A tryptophan on a strand of the bacterial protein YjbR is the most distinctive residue of the site considered here, offering a broad aromatic face to a nanobody (VHH) binder. All structures and binding effects described below are computed, not measured.

The target sequence is: MRVEQLRAYALSLPAATEEPHFQYSSFRVKGRIFATVTPDQKFAHIFVDDEQRDRAVALHPEVVEPLRWGRKVVGVRVALAKARVGFVQELVRSAWARKAPKSLSGSNRPAG

The starting binder is: QGQLVESGGGLVQPGGSLRLSCADAGDISNLIYMAWYRQAPGKERELVARIYVNGKTNYADFVKGRFTISRDNAKSTLYLQMNSLKPEDTAMYYCARGEFVDPDSPELYWGQGTRVTVSA

Predicted structure:
Amino acid sequence: MRVEQLRAYALSLPAATEEPHFQYSSFRVKGRIFATVTPDQKFAHIFVDDEQRDRAVALHPEVVEPLRWGRKVVGVRVALAKARVGFVQELVRSAWARKAPKSLSGSNRPAG
Amino acid sequence: QGQLVESGGGLVQPGGSLRLSCADAGDISNLIYMAWYRQAPGKERELVARIYVNGKTNYADFVKGRFTISRDNAKSTLYLQMNSLKPEDTAMYYCARGEFVDPDSPELYWGQGTRVTVSA
Repeated sequence: MRVEQLRAYALSLPAATEEPHFQYSSFRVKGRIFATVTPDQKFAHIFVDDEQRDRAVALHPEVVEPLRWGRKVVGVRVALAKARVGFVQELVRSAWARKAPKSLSGSNRPAG
Repeated sequence: QGQLVESGGGLVQPGGSLRLSCADAGDISNLIYMAWYRQAPGKERELVARIYVNGKTNYADFVKGRFTISRDNAKSTLYLQMNSLKPEDTAMYYCARGEFVDPDSPELYWGQGTRVTVSA
């Protein structure tokens, strides 16, 4: 998957914006970050919940790893060059839905 | 919070050189930047130089091209090459790491410091 494809999909989600965040590109919904692109544009950091992280890592361990920030695991780190578009889009949508207000996502979704 | 270990300080004559090192055990995935700060007795800690993950650098005005910050990603080590040292450079030098603790929240951590003394 190319970064331009990621950008196009992320910005297609309701109320999504792209903003600089230090040296990263960030994708936000109502100010909350749901994904970033690393400065070298080789990786996406996608802030999914623990269940989505564990499933993604188990299915595609060569492409996806847990995103560890200190003692916390905050989502997944995805190698964009190796990742299929549909797989990344599913993760990005899940992260967006987790961060979006319920009124915007149209969601009565269970937490998690 | 990660662990930062500075080394390379010492006593040097004016016009001399030192190379400071900082071992950083933290993960690169949450790194924003690394930096050198210094503190002379009775003064506040001040930025000397900063290097971001993408290699962009910032230097304090008093550096005036005398110091060079660099990072060896393979060794997870930050360096400060200090040339043309002056007595006013005498201070405790601290390695610092700016990192994310969550997507929106940066934090800054310090090492214990290494002493640099520049005297005739």

Numbering runs sequentially along each chain, without an antibody scheme. At the start, the binder's CDR1 loop lies along target Trp69 and Phe22 to Tyr24, CDR2 meets target Gln23 and Pro39, and CDR3 sets Phe100 among target His21, Phe22, Tyr24 and Trp69. Each trial mutates the best design so far, called the reference.

Trial 1 puts tyrosine in place of binder Ser29 in CDR1, and the predicted strength of binding grows. Serine hydrogen-bonds to the backbone of target Arg68. Tyrosine instead lies against target Glu65, Leu67 and Arg77, hydrogen-bonds to Glu65, and bonds through its backbone to Trp69. The ring probably helps by covering surface that serine cannot reach. Tyr29 joins the reference.

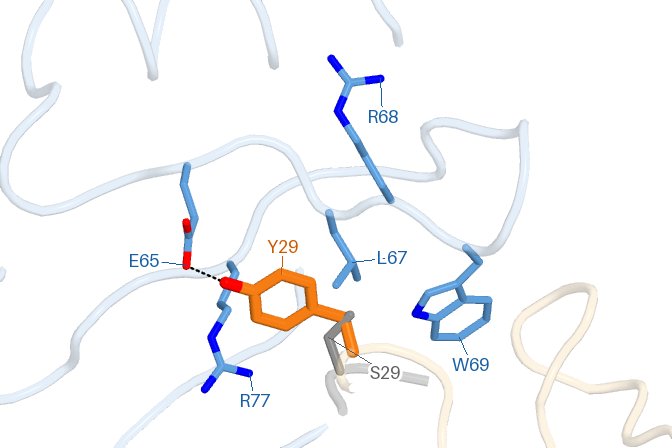
Tyrosine (orange) in place of binder Ser29 (gray), with target Glu65, Leu67, Arg68, Trp69 and Arg77 in blue. Throughout, dashed lines are the polar contacts of just the one model drawn; the text counts only contacts that most of the models share.

In trial 2, the binder with valine in place of Leu31, glutamate in place of Pro103 and valine in place of Pro106 should bind far less avidly than the reference. Leu31 bonds through its backbone to target Tyr24, Pro103 nestles against target Ile33, Phe47 and Trp69, and Pro106 rests on target Phe22. A charge may suit Pro103's nonpolar surroundings poorly, but the variant cannot be placed reliably, and it is discarded.

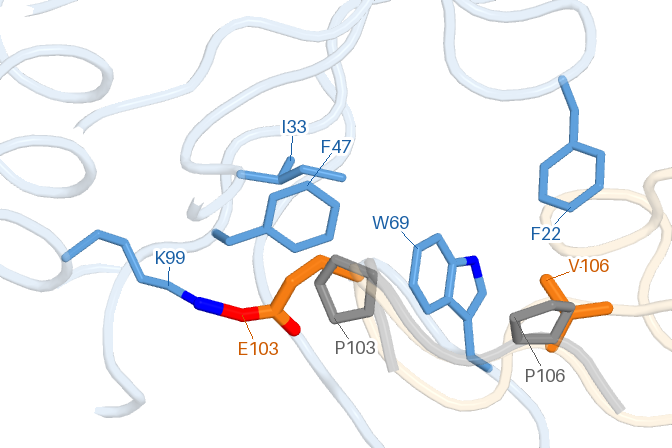
Glutamate in place of binder Pro103 and valine in place of Pro106, with target Phe22, Ile33, Phe47 and Trp69.

With phenylalanine in place of Tyr52, glutamate in place of Asp102 and asparagine in place of Asp104 in trial 3, the binder's predicted affinity rises sharply. Positions 52 and 102 only graze target Gln23 and Trp69, respectively, before and after. Position 104 in CDR3 trades a salt bridge with target Arg28 for hydrogen bonds to the backbone of target Gly31 and Ile33. An amide can donate hydrogen bonds where a carboxylate cannot, which may contribute. All three mutations are kept, although Tyr29 loses its bond to target Glu65.

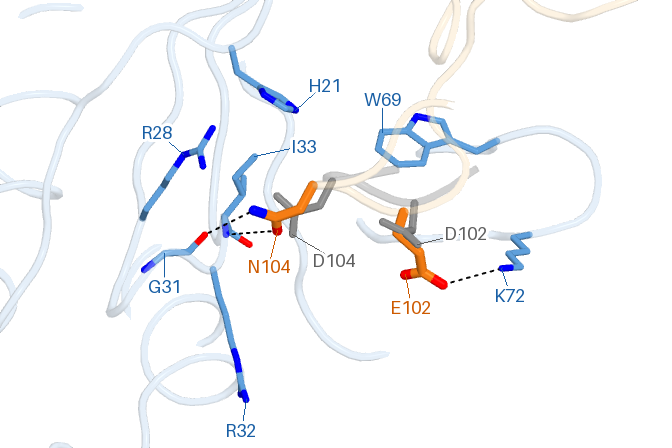
Asparagine in place of binder Asp104 and glutamate in place of Asp102, with target Arg28, Gly31, Ile33 and Trp69.

In trial 4, leucine in place of Phe52, aspartate in place of Glu102 and alanine in place of Pro103 are predicted to render the binder far less sticky. No dependable pose emerges. Aspartate has been accommodated at 102 before, so suspicion falls on losing the aromatic ring beside target Gln23 or the rigid proline against target Ile33 and Phe47. The reference stands.

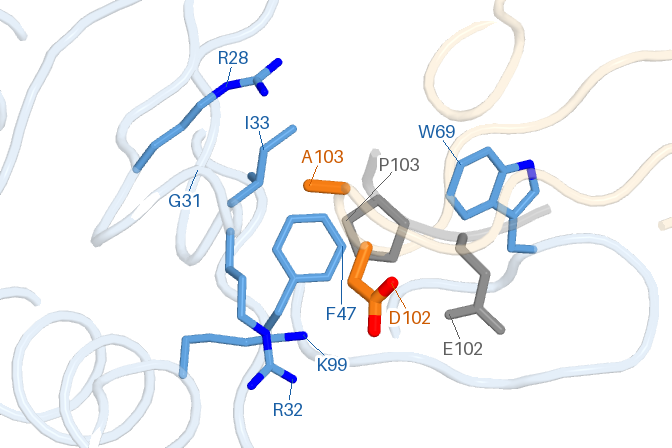
Alanine in place of binder Pro103 and aspartate in place of Glu102, with target Ile33, Phe47 and Trp69.

For the trial 5 variant, with serine in place of Asn30, glutamine in place of Pro106 and glutamate in place of Leu108, the computed strength of binding grows. Position 30 still leans on target Trp69, 106 stays on target Phe22, and 108 makes no lasting contact. These contacts do not explain the gain, but all three mutations carry forward.

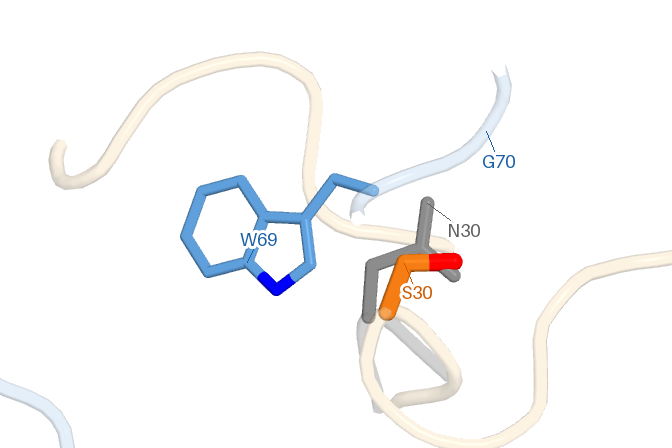
Serine in place of binder Asn30, with target Trp69 and Gly70.

In trial 6, the binder with lysine in place of Gly98 should bind about as avidly as the reference. The long side chain reaches from CDR3 to target Phe22, where glycine has no steady contact. An added contact need not be an advantage, and glycine stays.

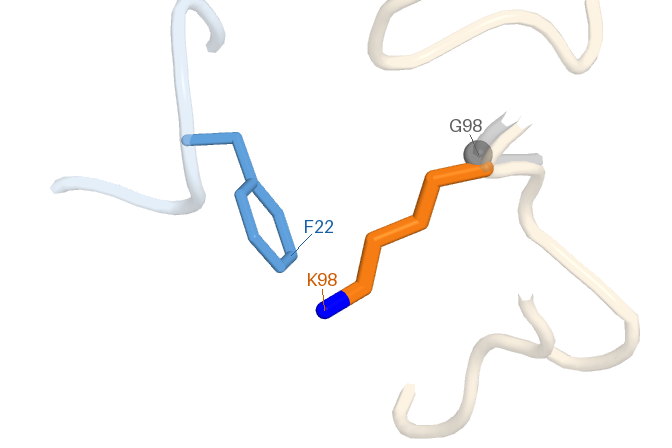
Lysine in place of binder Gly98, with target Phe22.

With tyrosine in place of Ser30 in trial 7, the binder's modelled affinity falls steeply. The ring touches target Gly70 as well as Trp69, but neighbouring Tyr29 loses its packing against target Leu67 and its backbone bond to Trp69. Binder Asn54 also loses a hydrogen bond to target Gln23. Since serine and asparagine both fit here, the extra bulk probably displaces the loop. Ser30 remains.

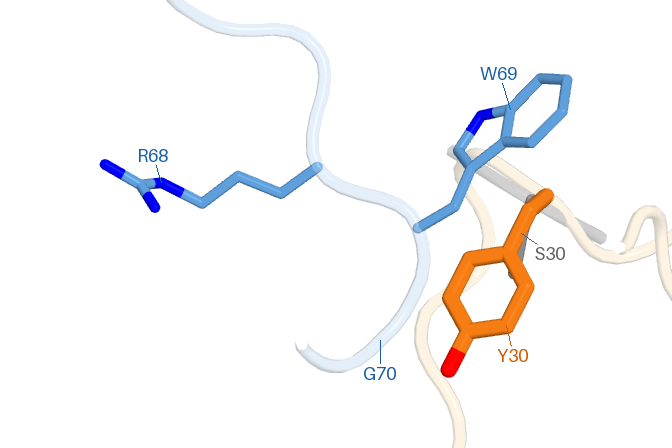
Tyrosine in place of binder Ser30, with target Arg68, Trp69 and Gly70.

In trial 8, asparagine in place of Lys56, lysine in place of Gly98 and threonine in place of Glu107 are expected to leave the binder about as sticky as before. Position 56 still skims target Gln23, Lys98 again meets target Phe22, and 107 has no regular partner. Binder Asp27 gains a hydrogen bond to the backbone of target Gly70, without evident benefit. None of the mutations is kept.

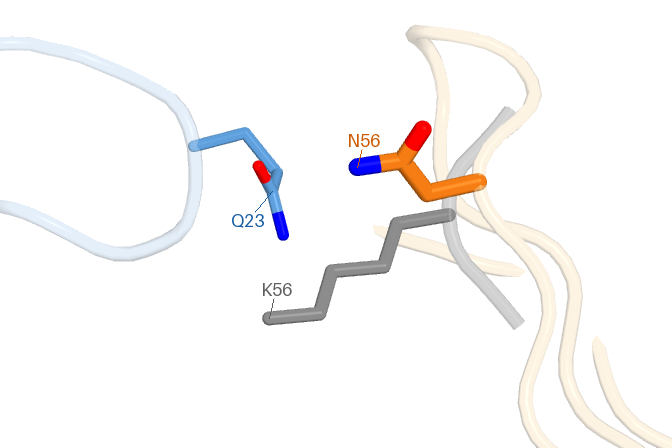
Asparagine in place of binder Lys56, with target Gln23.

Trial 9 puts aspartate in place of binder Asn104, and the predicted strength of binding shrinks. Packing against target Ile33 survives, but the hydrogen bonds to the backbone of Gly31 and Ile33 disappear. This reversal isolates one mutation from trial 3 and suggests that this stretch of backbone prefers a neutral amide to a similarly shaped acid. Asn104 stays.

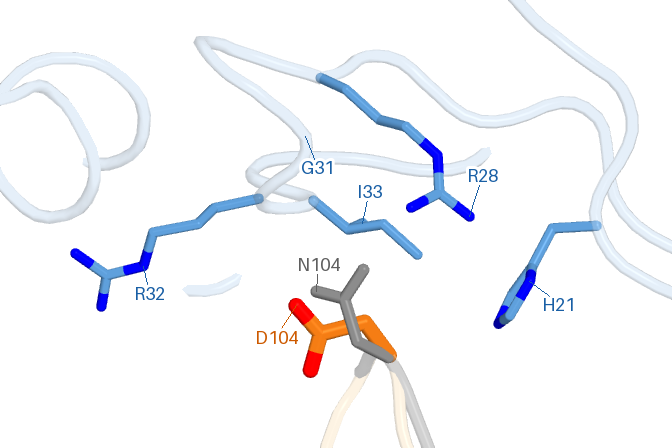
Aspartate in place of binder Asn104, with target Arg28, Gly31 and Ile33.

In trial 10, the binder with glycine in place of Glu102, aspartate in place of Asn104 and alanine in place of Gln106 should bind far less avidly. Asp104 bonds to the backbone of target Ile33 but not Gly31, Gly102 loses a faint touch on target Lys72, and Ala106 still meets target Phe22. The drop exceeds that for aspartate alone, perhaps because glycine loosens CDR3. The variant is dropped.

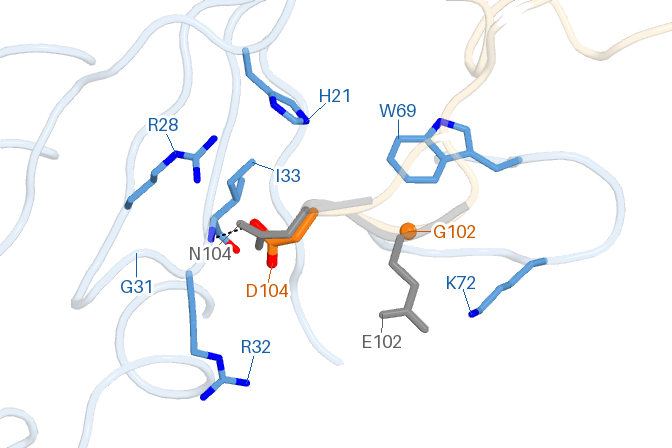
Aspartate in place of binder Asn104 and glycine in place of Glu102, with target Gly31, Ile33, Trp69 and Lys72.

With leucine in place of Phe52 in trial 11, the binder's computed affinity falls. Phenylalanine now rests against target Gln23, whereas leucine only brushes it, and binder Asn54 loses its hydrogen bond there. New contacts to Gln23 from binder Ile32 and Val53 do not compensate. A flat ring seems to support the glutamine better than a branched chain, and Phe52 is retained.

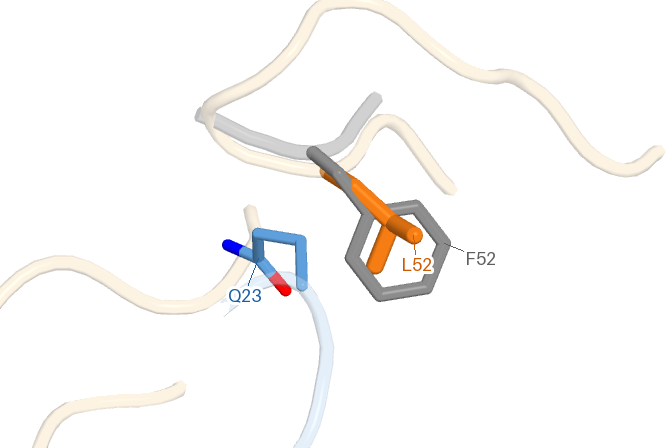
Leucine in place of binder Phe52, with target Gln23.

In trial 12, glycine in place of Glu102, aspartate in place of Asn104 and asparagine in place of Gln106 are predicted to render the binder much less sticky. Asp104 regains the salt bridge with target Arg28 but forfeits the backbone bonds, while the shorter Asn106 hardly reaches target Phe22. CDR1 gains backbone bonds to target Gln23 and Tyr24, yet Tyr29 leaves target Leu67 and CDR2 loosens its hold on Gln23. The salt bridge does not rescue this combination, and the reference holds.

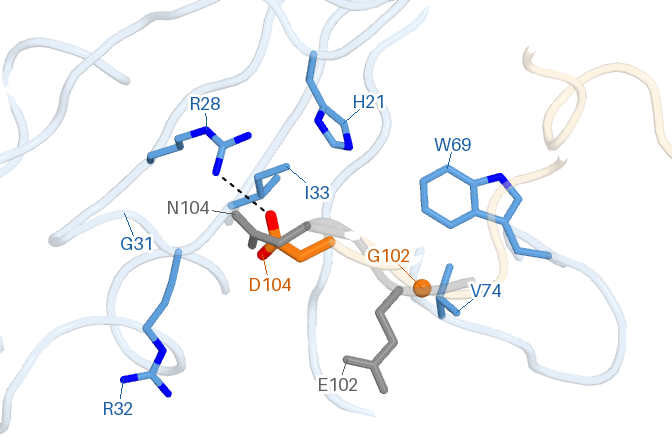
Aspartate in place of binder Asn104 and glycine in place of Glu102, with target Arg28, Gly31, Ile33 and Trp69.

For the trial 13 variant, with isoleucine in place of Val53, phenylalanine in place of Val101 and threonine in place of Pro103, the predicted strength of binding shrinks greatly. In the reference, Val53 touches target Pro39, Val101 skirts target Trp69 and Lys72, and Pro103 bonds through its backbone to target His21. Crowding or loss of the proline's stiffness could be responsible, but the new pose is too uncertain to tell. Nothing carries forward.

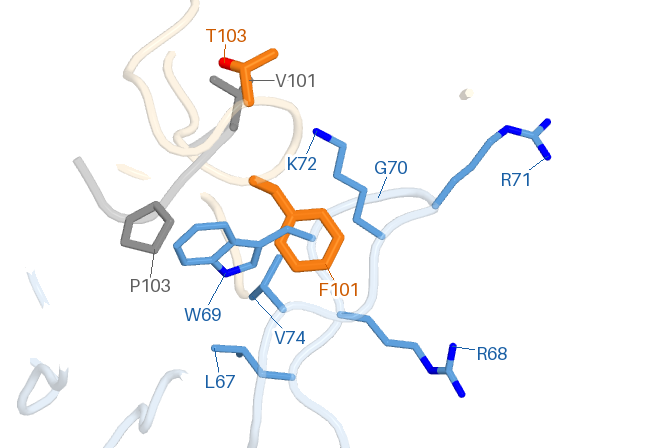
Threonine in place of binder Pro103 and phenylalanine in place of Val101, laid onto the reference pose, with target Trp69, Lys72 and Val74.

In trial 14, the binder with valine in place of Ile32, methionine in place of Glu102 and tyrosine in place of Asn104 should bind far less avidly. Valine shortens a side chain resting on target Phe22, methionine replaces a marginal contact, and tyrosine removes the compact amide beside target Gly31 and Ile33. The last is a plausible cause, though no trustworthy structure confirms it. The reference is unchanged.

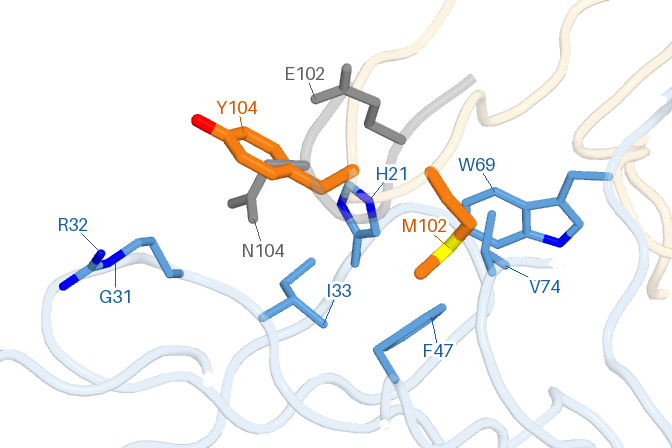
Tyrosine in place of binder Asn104 and methionine in place of Glu102, laid onto the reference pose, with target Gly31, Ile33 and Trp69.

With glycine in place of Ser30, asparagine in place of Phe100 and methionine in place of Gln106 in trial 15, the binder's expected affinity falls sharply. Ser30 and Gln106 touch target Trp69 and Phe22, respectively, while Phe100 engages both, along with His21 and Tyr24. A small polar amide is probably a poor substitute among these rings, but the mutations come together and leave the pose unresolved. They are set aside.

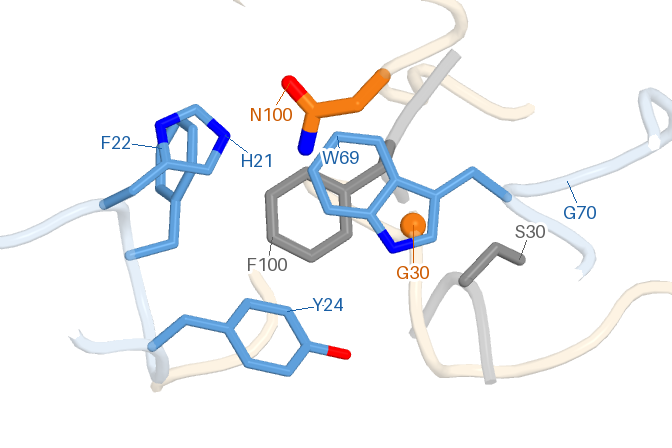
Asparagine in place of binder Phe100 and glycine in place of Ser30, with target His21, Phe22, Tyr24 and Trp69.

In trial 16, glycine in place of Ser30, tyrosine in place of Phe52 and aspartate in place of Asn104 are predicted to render the binder far less sticky. They alter the partners of target Trp69, Gln23 and Ile33 at once, and no reliable arrangement results. Aspartate alone costs less, so the other mutations probably add to the loss. The variant is rejected.

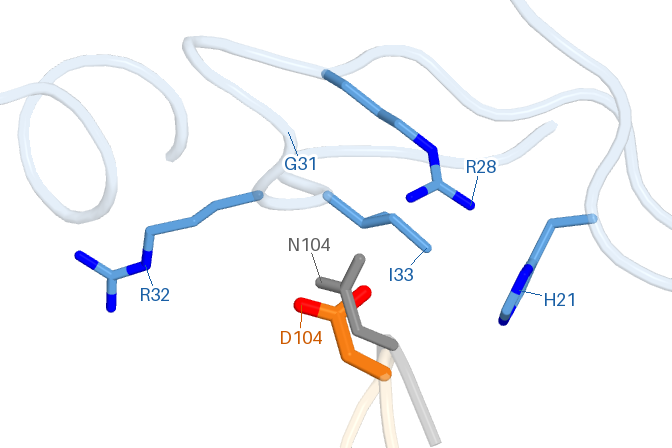
Aspartate in place of binder Asn104, with target His21, Arg28, Gly31 and Ile33.

The best design overall comes from trial 5 and is predicted to bind far more strongly than the start, with a confidently modelled interface. It carries Tyr29, Ser30, Phe52, Glu102, Asn104, Gln106 and Glu108.

Its sequence is: QGQLVESGGGLVQPGGSLRLSCADAGDIYSLIYMAWYRQAPGKERELVARIFVNGKTNYADFVKGRFTISRDNAKSTLYLQMNSLKPEDTAMYYCARGEFVEPNSQEEYWGQGTRVTVSA

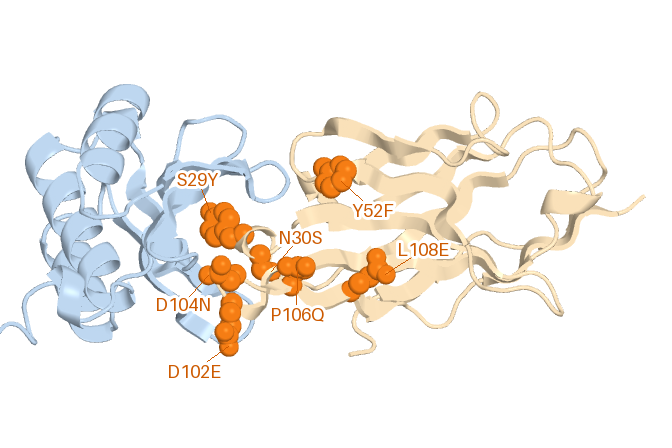
The final complex, with the target pale blue, the binder pale orange and side chains that differ from the start as orange spheres.

Against this site, the predictions favor a CDR1 with tyrosine at 29, spread over target Glu65, Leu67 and Arg77, and a small polar residue at 30 beside target Trp69. In CDR2, they favor phenylalanine over leucine at 52, with Asn54 bonding to target Gln23. In CDR3, they favor asparagine at 104, facing the backbone of target Gly31 and Ile33. They also favor keeping Phe100 among the target's aromatic rings and Pro103 against target Ile33 and Phe47, although those positions change only in combination with others. They disfavor bulk at binder position 30, aspartate at 104 even where it can form a salt bridge, and, less certainly, glycine at 30 or 102.